# Mutating an antibody against a bacterial tyrosine-type recombinase/integrase

Target sequence: MGKKRIRPPKQRRLPVALPDADVRRLLGCVSNPNHKTCLALMYACGLRISEATTLEIGAVDGANRLLRIIGKGDKQRLVPLPAPLLDELRGLWRSHRHPRWLFPNRDGANSVSPHVLGRTFRAATAAANITQPITAHSLRHSYATRLLEHGVDTRIVQILLGHANIATTAIYTHLTEPTRVSLRGVLDRLMTGL

Starting antibody, numbered sequentially along each chain: VH: EVKLEESGGGLVQPGGSMKLSCAASGFTFSDYIMNWVRQSPEKGLEWVAEIETKRNNNAIYYAESVKERFTILRDDSKSSVYLQMNSLRAEDTGIYYCSRLPEDVDYYDIWYLDVWGAGTTVTVSS VL: DIQMTQSPTSLSASVGETVTITCRTSENIGRWVTWYQQKQGKSPQVLVYNSNYLADGVPSRFSGSGSGTQYSLKINSLQPEDFGTYYCQHDLTPPYTFGGGTKLEIK

Modelled complex:
């Protein structure tokens, strides 16, 4: 069994959620607008860092205010895209006009790498004086926490995070219309001013 | 078994050149960011250079002390990273380690050097 | 470049004692400090990352702390295998500078 078993540390910490004010302070310390919006989507839509960094322009459904996420194993899910974030994404895309990536890397050959976004996140946590032991994945945990605090059913939160045991496309469209309207309203209010 | 094995060190005169190699095995090399770190009695450990994966265009970063004299290169088909050292100076003398960052499976923004080779010694002396 | 200033440069202690090594930084680096241990004739090994998380297999007698510009590595109840050199390094953004090291010797 491997000779270096004690040397490579694994992420061993429990997930930590941040209060909304701390997330906003952290995002306010990010100067690169592409990176800021990418991190903001992890919070506003509950995305994993790899899901956020690899978003393509075709993932945005502006008319229905939905975001199509392709996760592990090519599983797809639809999540509500809060109106403030849709406005920001449109402005951002107009500034770079990449034919494929919402968040292109510096030379446009690929999307921004999670390593680069991780450096931005680390710098922002230092500048914002965040003392909790967080990682970029904490933004996604904070999304879940915000929804639970505002009375969103745990089952719906699991669907939005992609934790549901579903082998097909997004289950979000199977929620009742009143449920989707209520959820959209919560998210639009929560994510105003990011 | 994850392994990094440096080679190419030796004695070289000031102003000379030398190329270090680091052969990797036991992991999918192309997925990992690679680093060079050197060590001398006077300065201890000194970070030298980093080369990112092809996904981030093999982006390269250098310590100021070696910028424009050293070149880091990777060859994913040979699972190897190299350090071309030119215009060598006495202060470049030391043990040169190849190292990597942890696997980025969860993309949790951790940067520490989790695997190190045994090192190869470079002596710059007249 | 972010300076990492370690103290003390060297330290003598007996088995069973408790020691503390400190690292001060020239600017705020948050929690983004890693501690390495290097035994004589060996390459460095990670002990602590993100200021206070123990790497796999590291004994609980090691602990890290600190944030902002000041960090500590504490070793409780020293064992014979703990003697060697300890380095801090920031991992905020390149260049990833190291501290000057602390050599821990048996008294």
């Amino acid at each position: 069994m491997g000779k270096k078993r004690i040397r490579p540390p694994k992420q061993r910490r429990l997930p930590v959620a941040l209060p909304d004010a701390d997330v906003r302070r952290l995002l306010g310390c990010v100067s690169n607008p592409n990176h800021k919006t990418c991190l903001a989507l992890m919070y506003a839509c509950g995305l994993r860092i790899s899901e956020a960094t690899t978003l393509e322009i075709g993932a945005v459904d502006g008319a229905n205010r939905l975001l199509r996420i392709i996760g592990k194993g090519d599983k797809q899910r639809l999540v509500p895209l809060p109106a403030p974030l849709l406005d920001e994404l449109r402005g951002l895309w107009r500034s770079h006009r990449h034919p494929r990536w919402l968040f292109p890397n510096r030379d446009g050959a690929n999307s921004v790498s999670p390593h680069v976004l991780g450096r931005t996140f680390r710098a922002a946590t230092a500048a914002a004086n965040i003392t909790q032991p967080i990682t970029a994945h904490s933004l996604r945990h904070s999304y879940a926490t915000r929804l639970l605090e505002h009375g969103v059913d745990t089952r719906i939160v699991q669907i939005l995070l992609g934790h549901a045991n579903i082998a097909t496309t997004a289950i979000y469209t199977h929620l009742t219309e009143p449920t989707r309207v209520s959820l959209r309203g919560v998210l639009d209010r929560l994510m105003t001013g990011l | 078994e994850v392994k990094l094995e440096e080679s190419g060190g030796g004695l070289v005169q000031p102003g000379g050149s030398m190329k270090l190699s680091c052969a990797a095995s036991g992991f999918t090399f192309s997925d990992y960011i690679m680093n060079w770190v050197r060590q001398s009695p006077e300065k201890g450990l000194e970070w030298v250079a980093e080369i990112e994966t092809k996904r981030n265009n093999n982006a390269i970063y250098y310590a100021e002390s070696v910028k424009e004299r050293f070149t880091i290169l990777r060859d994913d088909s040979k699972s190897s990273v190299y350090l071309q050292m030119n215009s060598l100076r006495a202060e470049d003398t030391g043990i040169y380690y190849c190292s990597r960052l942890p696997e980025d499976v969860d993309y949790y923004d951790i940067w520490y050097l989790d695997v190190w080779g045994a090192g190869t010694t470079v002596t710059v002396s007249s | 470049d972010i300076q990492m200033t370690q103290s003390p440069t060297s330290l003598s202690a007996s088995v069973g004692e408790t020691v503390t090594i400190t690292c001060r930084t020239s600017e705020n680096i948050g929690r983004w400090v890693t501690w390495y241990q290097q035994k004589q004739g060996k390459s460095p090994q990670v002990l602590v990352y993100n200021s206070n998380y123990l790497a796999d297999g590291v004994p609980s007698r090691f602990s890290g702390s600190g944030s902002g510009t000041q960090y500590s590595l504490k070793i409780n109840s020293l064992q014979p295998e703990d003697f060697g050199t300890y380095y801090c390094q920031h991992d905020l953004t390149p260049p990833y500078t190291f501290g000057g090291g602390t050599k821990l010797e048996i008294k």

None of these antibodies has been made or tested; all structures and binding effects are computed.

## Heavy-chain D106→Y

Heavy-chain D106, in CDR-H3, grazes target I49. What is the binding verdict on tyrosine here?

Prediction: Strongly unfavorable, with much weaker binding. No reliable pose emerges, so the cause is uncertain. The ring may be too bulky, or the loop may need aspartate's charge.

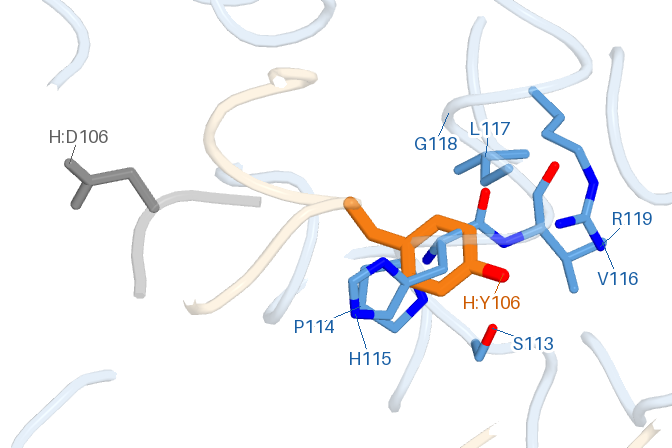
Heavy-chain D106→Y overlaid on the earlier pose near target S113–R119, with the old side chain gray, the new one orange and the target blue. These views use one predicted model apiece and draw its polar contacts as dashes; the discussion ignores those that don't recur across predictions.

## Heavy-chain Y107→L and D114→E, light-chain Y49→F

In CDR-H3, heavy-chain Y107 brushes target I49, and D114 brushes target R7. Light-chain framework Y49 skims target P9, R12 and R13. Could these mutations cost the antibody some grip?

Prediction: Yes, the grip loosens. None of the replacements keeps a steady target contact. Small losses may add up, but no single mutation can be blamed.

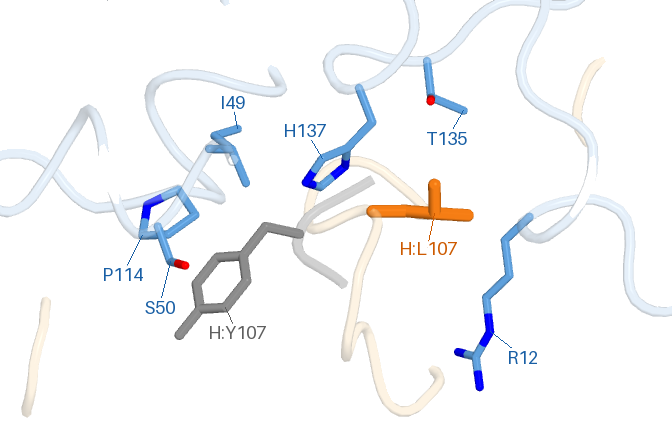
Heavy-chain Y107→L with target I49, P114, T135 and H137.

## Heavy-chain Y112→I

Heavy-chain Y112, in CDR-H3, has no lasting target contact. Would we regret ordering isoleucine here?

Prediction: Not really; binding is about unchanged. Isoleucine also stays clear of the target, which probably explains the tolerance, although heavy-chain D109 gains a hydrogen bond to the target's A136 backbone.

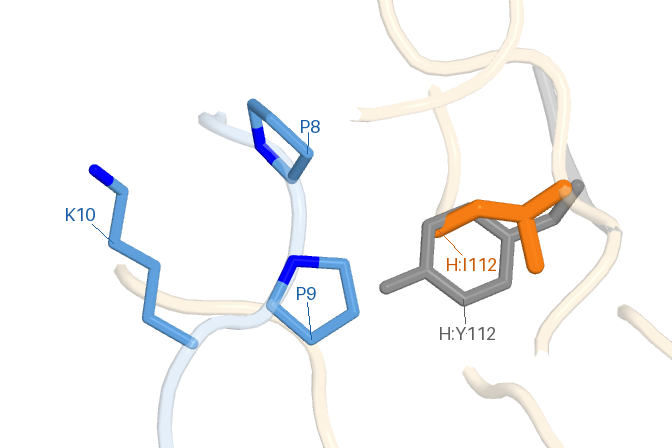
Heavy-chain Y112→I with target P8, P9 and K10.

## Light-chain G30→F

Light-chain G30, in CDR-L1, lightly touches A126 on a target helix. Does phenylalanine raise, lower or preserve binding?

Prediction: It lowers binding sharply. The complex has no dependable pose. Glycine has no side chain, and the space beside the helix is probably too tight for a ring.

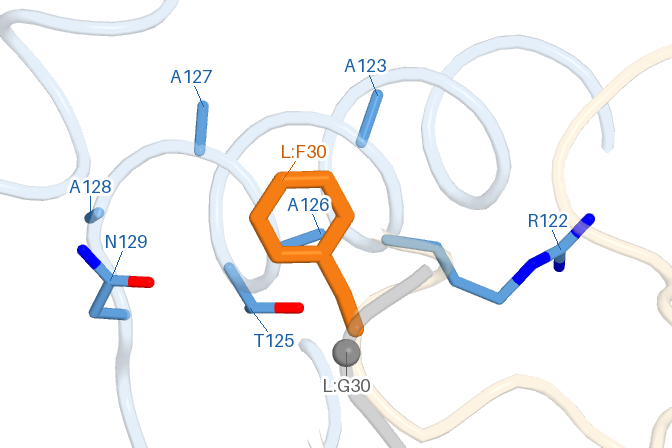
Light-chain G30→F overlaid on the earlier pose near target T125, A126 and N129.

## Heavy-chain Y108→H

Heavy-chain Y108, in CDR-H3, makes no consistent target contact. Is histidine likely to reinforce the interaction?

Prediction: No, it is likely left much as is. The pose shifts and histidine rests against target T135 and H137. These new contacts bring no evident gain, and the starting design remains the best so far.

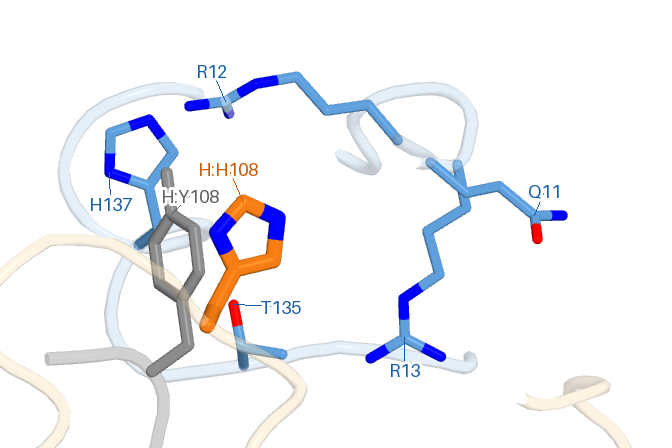
Heavy-chain Y108→H with target R13, T135 and H137.

## Heavy-chain D109→Y, light-chain Y49→W and Y53→F

Heavy-chain D109, in CDR-H3, grazes target R122, T135 and A136. Light-chain Y49 skims target P9, R12 and R13, while light-chain Y53, in CDR-L2, lies against target R13 and P133. What is the verdict on this trio?

Prediction: Indifferent, with no real change in binding. In a shifted pose, heavy-chain Y109 meets target I49 and P114, and its backbone hydrogen-bonds to target R122. Light-chain W49 has no steady contact, and F53 keeps only target P133. Gains and losses may cancel.

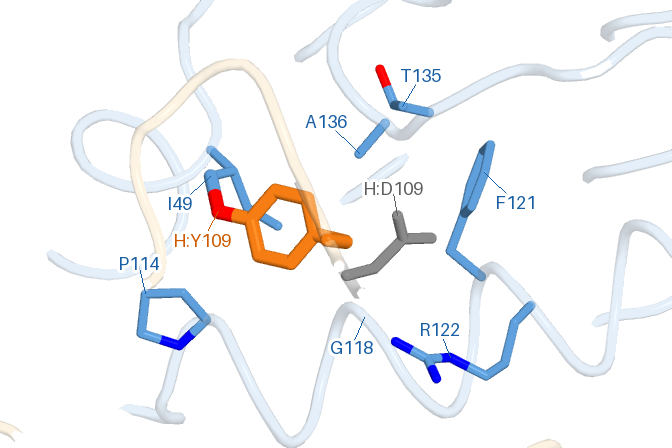
Heavy-chain D109→Y with target I49, P114 and R122.

## Heavy-chain I110→T, light-chain I29→V and D56→N

Heavy-chain I110 (CDR-H3) brushes target R122, light-chain I29 (CDR-L1) brushes target A126, and light-chain D56 (CDR-L2) brushes target K10. Could these mutations loosen the hold?

Prediction: No, the hold stays about as before. Heavy-chain T110 loses touch, light-chain V29 still grazes target A126, and light-chain N56 grazes target P8 and K10. Elsewhere, heavy-chain N56 settles against target V116. The mutated residues' contacts are probably too marginal to matter much.

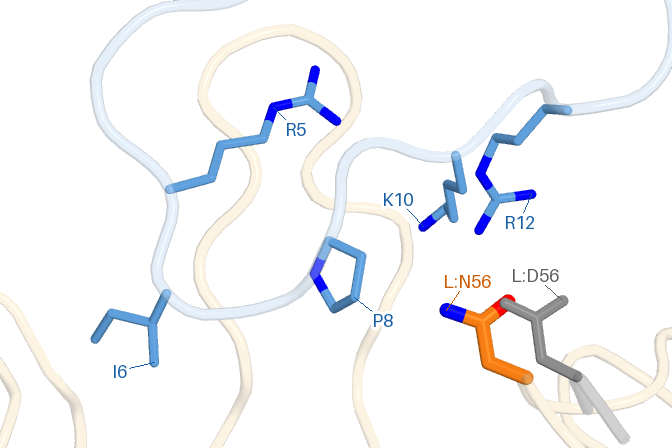
Light-chain D56→N with target P8, K10 and R12.

## Light-chain G30→W, D56→Q and L92→Q

Light-chain G30 and D56 skim target A126 and K10, respectively. Light-chain L92, in CDR-L3, presses against target R122 and hydrogen-bonds to it through its own backbone. Is this an order we would regret?

Prediction: Probably; binding gets far worse. No trustworthy pose is found. Tryptophan is a suspect, since phenylalanine alone at that position has a similar effect, but either glutamine could contribute.

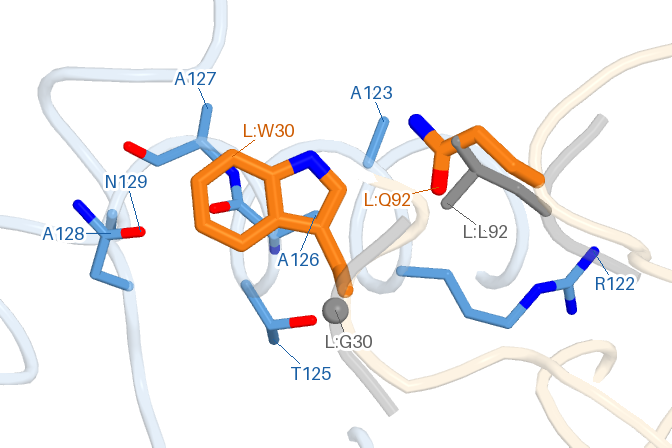
Light-chain L92→Q and G30→W overlaid on the earlier pose near target R122, T125 and A126.

## Heavy-chain R55→H, Y107→S and D109→T

Heavy-chain R55, in CDR-H2, hydrogen-bonds to target S111. Heavy-chain Y107 grazes target I49, and heavy-chain D109 grazes target R122, T135 and A136. Do these mutations raise, lower or preserve binding?

Prediction: They raise it. This variant becomes the best design so far, and all three mutations carry forward.

The pose shifts. Heavy-chain H55 nestles against target N110 and S113, hydrogen-bonding to S111 and, through its own backbone, to N105. Heavy-chain S107 meets target T135. Heavy-chain T109 lies against target F121, R122 and T135, with hydrogen bonds from its backbone to R122 and to the backbone of A136. Heavy-chain E50 loses its salt bridge to target R119. Compact polar residues may let the loops sit closer, though the credit cannot be divided.

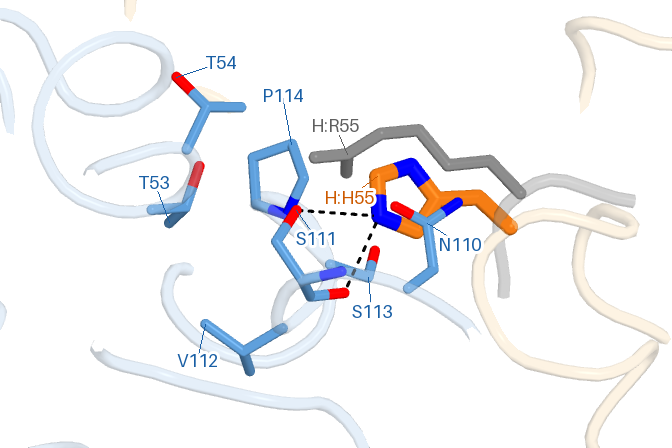
Heavy-chain R55→H with target N110, S111 and S113.

## Heavy-chain P102→N, light-chain R31→K and Y53→F

Heavy-chain P102, in CDR-H3, has no steady target contact. Light-chain R31, in CDR-L1, rests on target P133, and light-chain Y53 on target R13 and P133. Are these mutations likely to strengthen the interaction?

Prediction: No, it likely stays about the same. Heavy-chain N102 remains out of contact, and both light-chain replacements keep their partners, probably because their chemistry changes little. Elsewhere, gains such as heavy-chain E103 bonding to target H115 may offset losses such as a hydrogen bond from heavy-chain H55 to target S111.

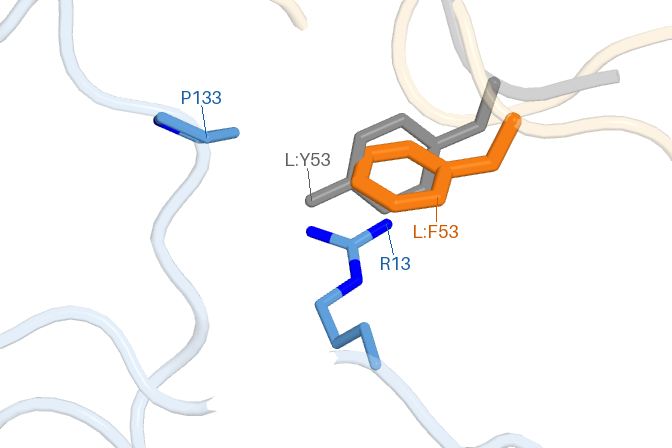
Light-chain Y53→F with target R13 and P133.

## Heavy-chain I33→H

Heavy-chain I33, in CDR-H1, sits against target H115. How does binding fare with histidine?

Prediction: Unfavorably; it weakens. Histidine still touches target H115, but the pose moves. Heavy-chain E52 gains a hydrogen bond to target H115 and N56 one to target S113, while heavy-chain H55 loses contacts with target N105, N110 and S111. A polar ring may seat CDR-H2 less well than the branched hydrophobic side chain does.

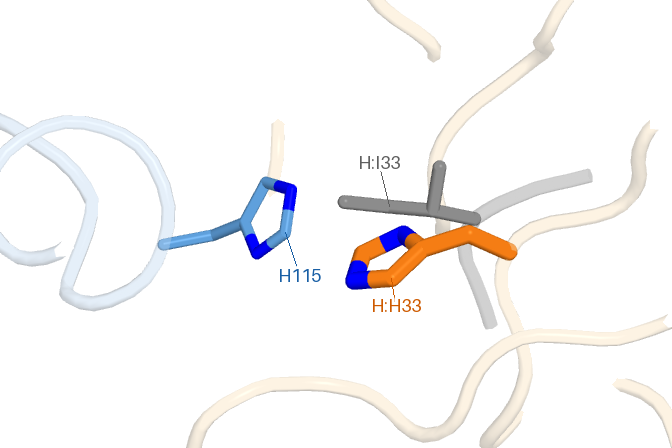
Heavy-chain I33→H with target H115.

## Light-chain Y96→G

Light-chain Y96, in CDR-L3, only skims target R119 and R122. Could glycine cost some grip?

Prediction: Yes, the grip slackens. Glycine makes no steady contact and the pose shifts. Heavy-chain E50 regains its salt bridge to target R119, and heavy-chain W111 meets target H115 and G118. However, heavy-chain Y61 lets go of target R119, and heavy-chain N56 of target S113. The tyrosine probably supports the surrounding loops.

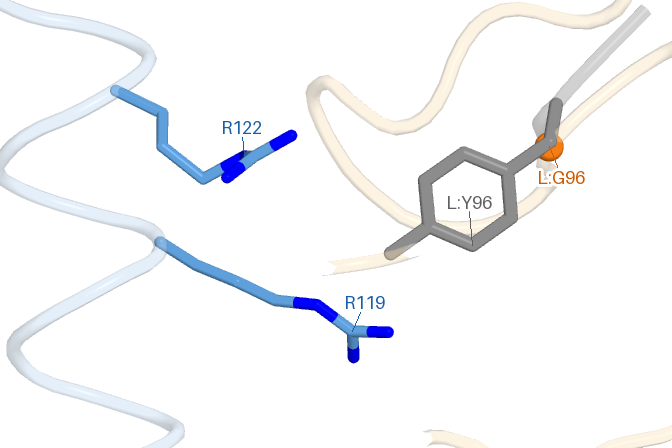
Light-chain Y96→G with target R119 and R122.

## Heavy-chain H55→F

Heavy-chain H55 hydrogen-bonds to target N105 and S111 and rests against N110 and S113. Would we regret ordering phenylalanine?

Prediction: Not really; binding hardly changes. In a shifted pose, phenylalanine trades those contacts for target P114, and heavy-chain E52 meets target H115. Nonpolar packing may make up for the hydrogen bonds, so histidine appears replaceable. The best design so far keeps it.

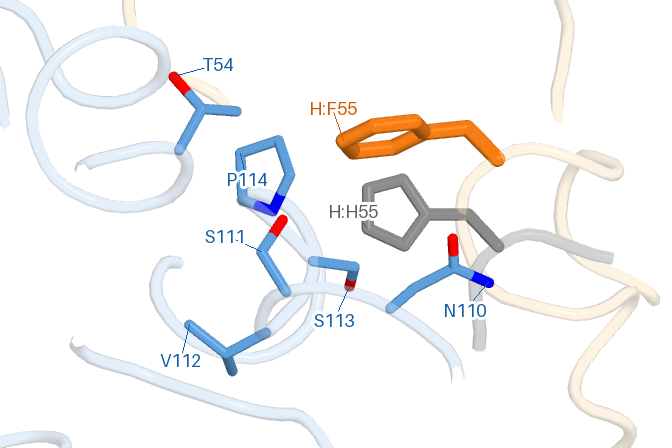
Heavy-chain H55→F with target S111, S113 and P114.

## Light-chain G30→A

Light-chain G30 makes only glancing contact with target A126. Does alanine raise, lower or preserve binding?

Prediction: It raises binding, and the mutation is kept. Alanine tucks against target T125 and A126. As the pose adjusts, light-chain S67 reaches target T131 and light-chain L92 reaches target A126, while heavy-chain T109 and light-chain W32 give up some contact with target R122. A methyl group seems to fill a gap too small for a ring.

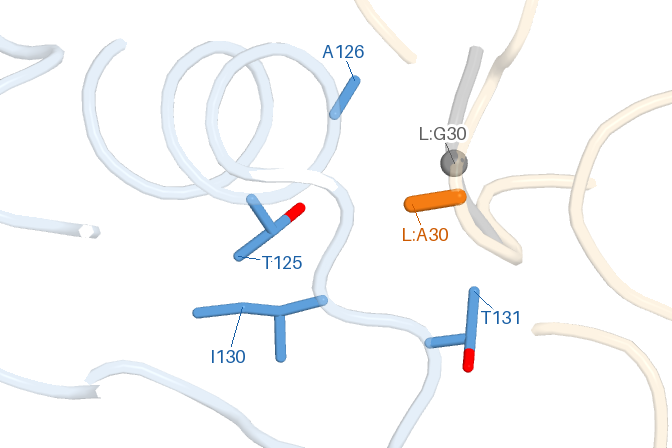
Light-chain G30→A with target T125, A126 and T131.

## What this target wants from a binder

The best design overall carries heavy-chain R55→H, Y107→S and D109→T, plus light-chain G30→A. It has a confidently modelled interface and is predicted to bind far better than the starting antibody.

Final sequence: VH: EVKLEESGGGLVQPGGSMKLSCAASGFTFSDYIMNWVRQSPEKGLEWVAEIETKHNNNAIYYAESVKERFTILRDDSKSSVYLQMNSLRAEDTGIYYCSRLPEDVDSYTIWYLDVWGAGTTVTVSS VL: DIQMTQSPTSLSASVGETVTITCRTSENIARWVTWYQQKQGKSPQVLVYNSNYLADGVPSRFSGSGSGTQYSLKINSLQPEDFGTYYCQHDLTPPYTFGGGTKLEIK

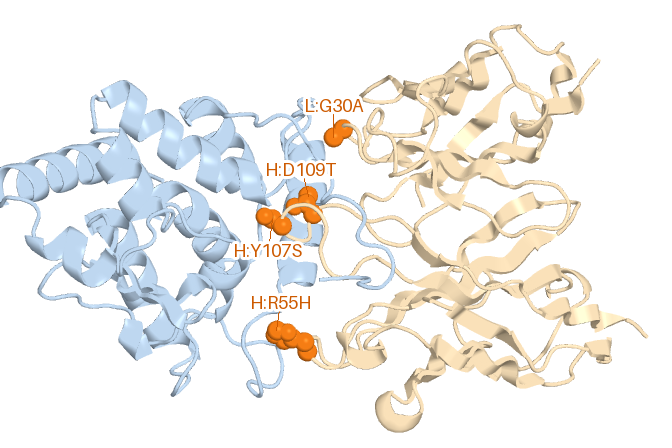
The final complex, with the target pale blue, the antibody pale orange and the mutated side chains as orange spheres.

The predictions favor an interface centered on the target's helical stretch from H115 to A126. Target R119 pairs with acidic heavy-chain E52 and hydrogen-bonds to heavy-chain Y61. Target R122 draws backbone hydrogen bonds from heavy-chain T109 and light-chain D91 and L92, with aromatic packing from heavy-chain W111 and light-chain W32. At the edge, light-chain N50 and Y53 hold target R13.

The modelled preferences are alanine at light-chain 30, hydrophobic isoleucine at heavy-chain 33, and either histidine or phenylalanine at heavy-chain 55. Small polar residues at heavy-chain 107 and 109 appear to suit the patch around target T135 and A136, though they are only tried together, alongside heavy-chain H55.

The predictions argue against large rings at light-chain 30, tyrosine at heavy-chain 106, histidine at heavy-chain 33 and glycine at light-chain 96. A residue that scarcely touches this target is not necessarily free to change.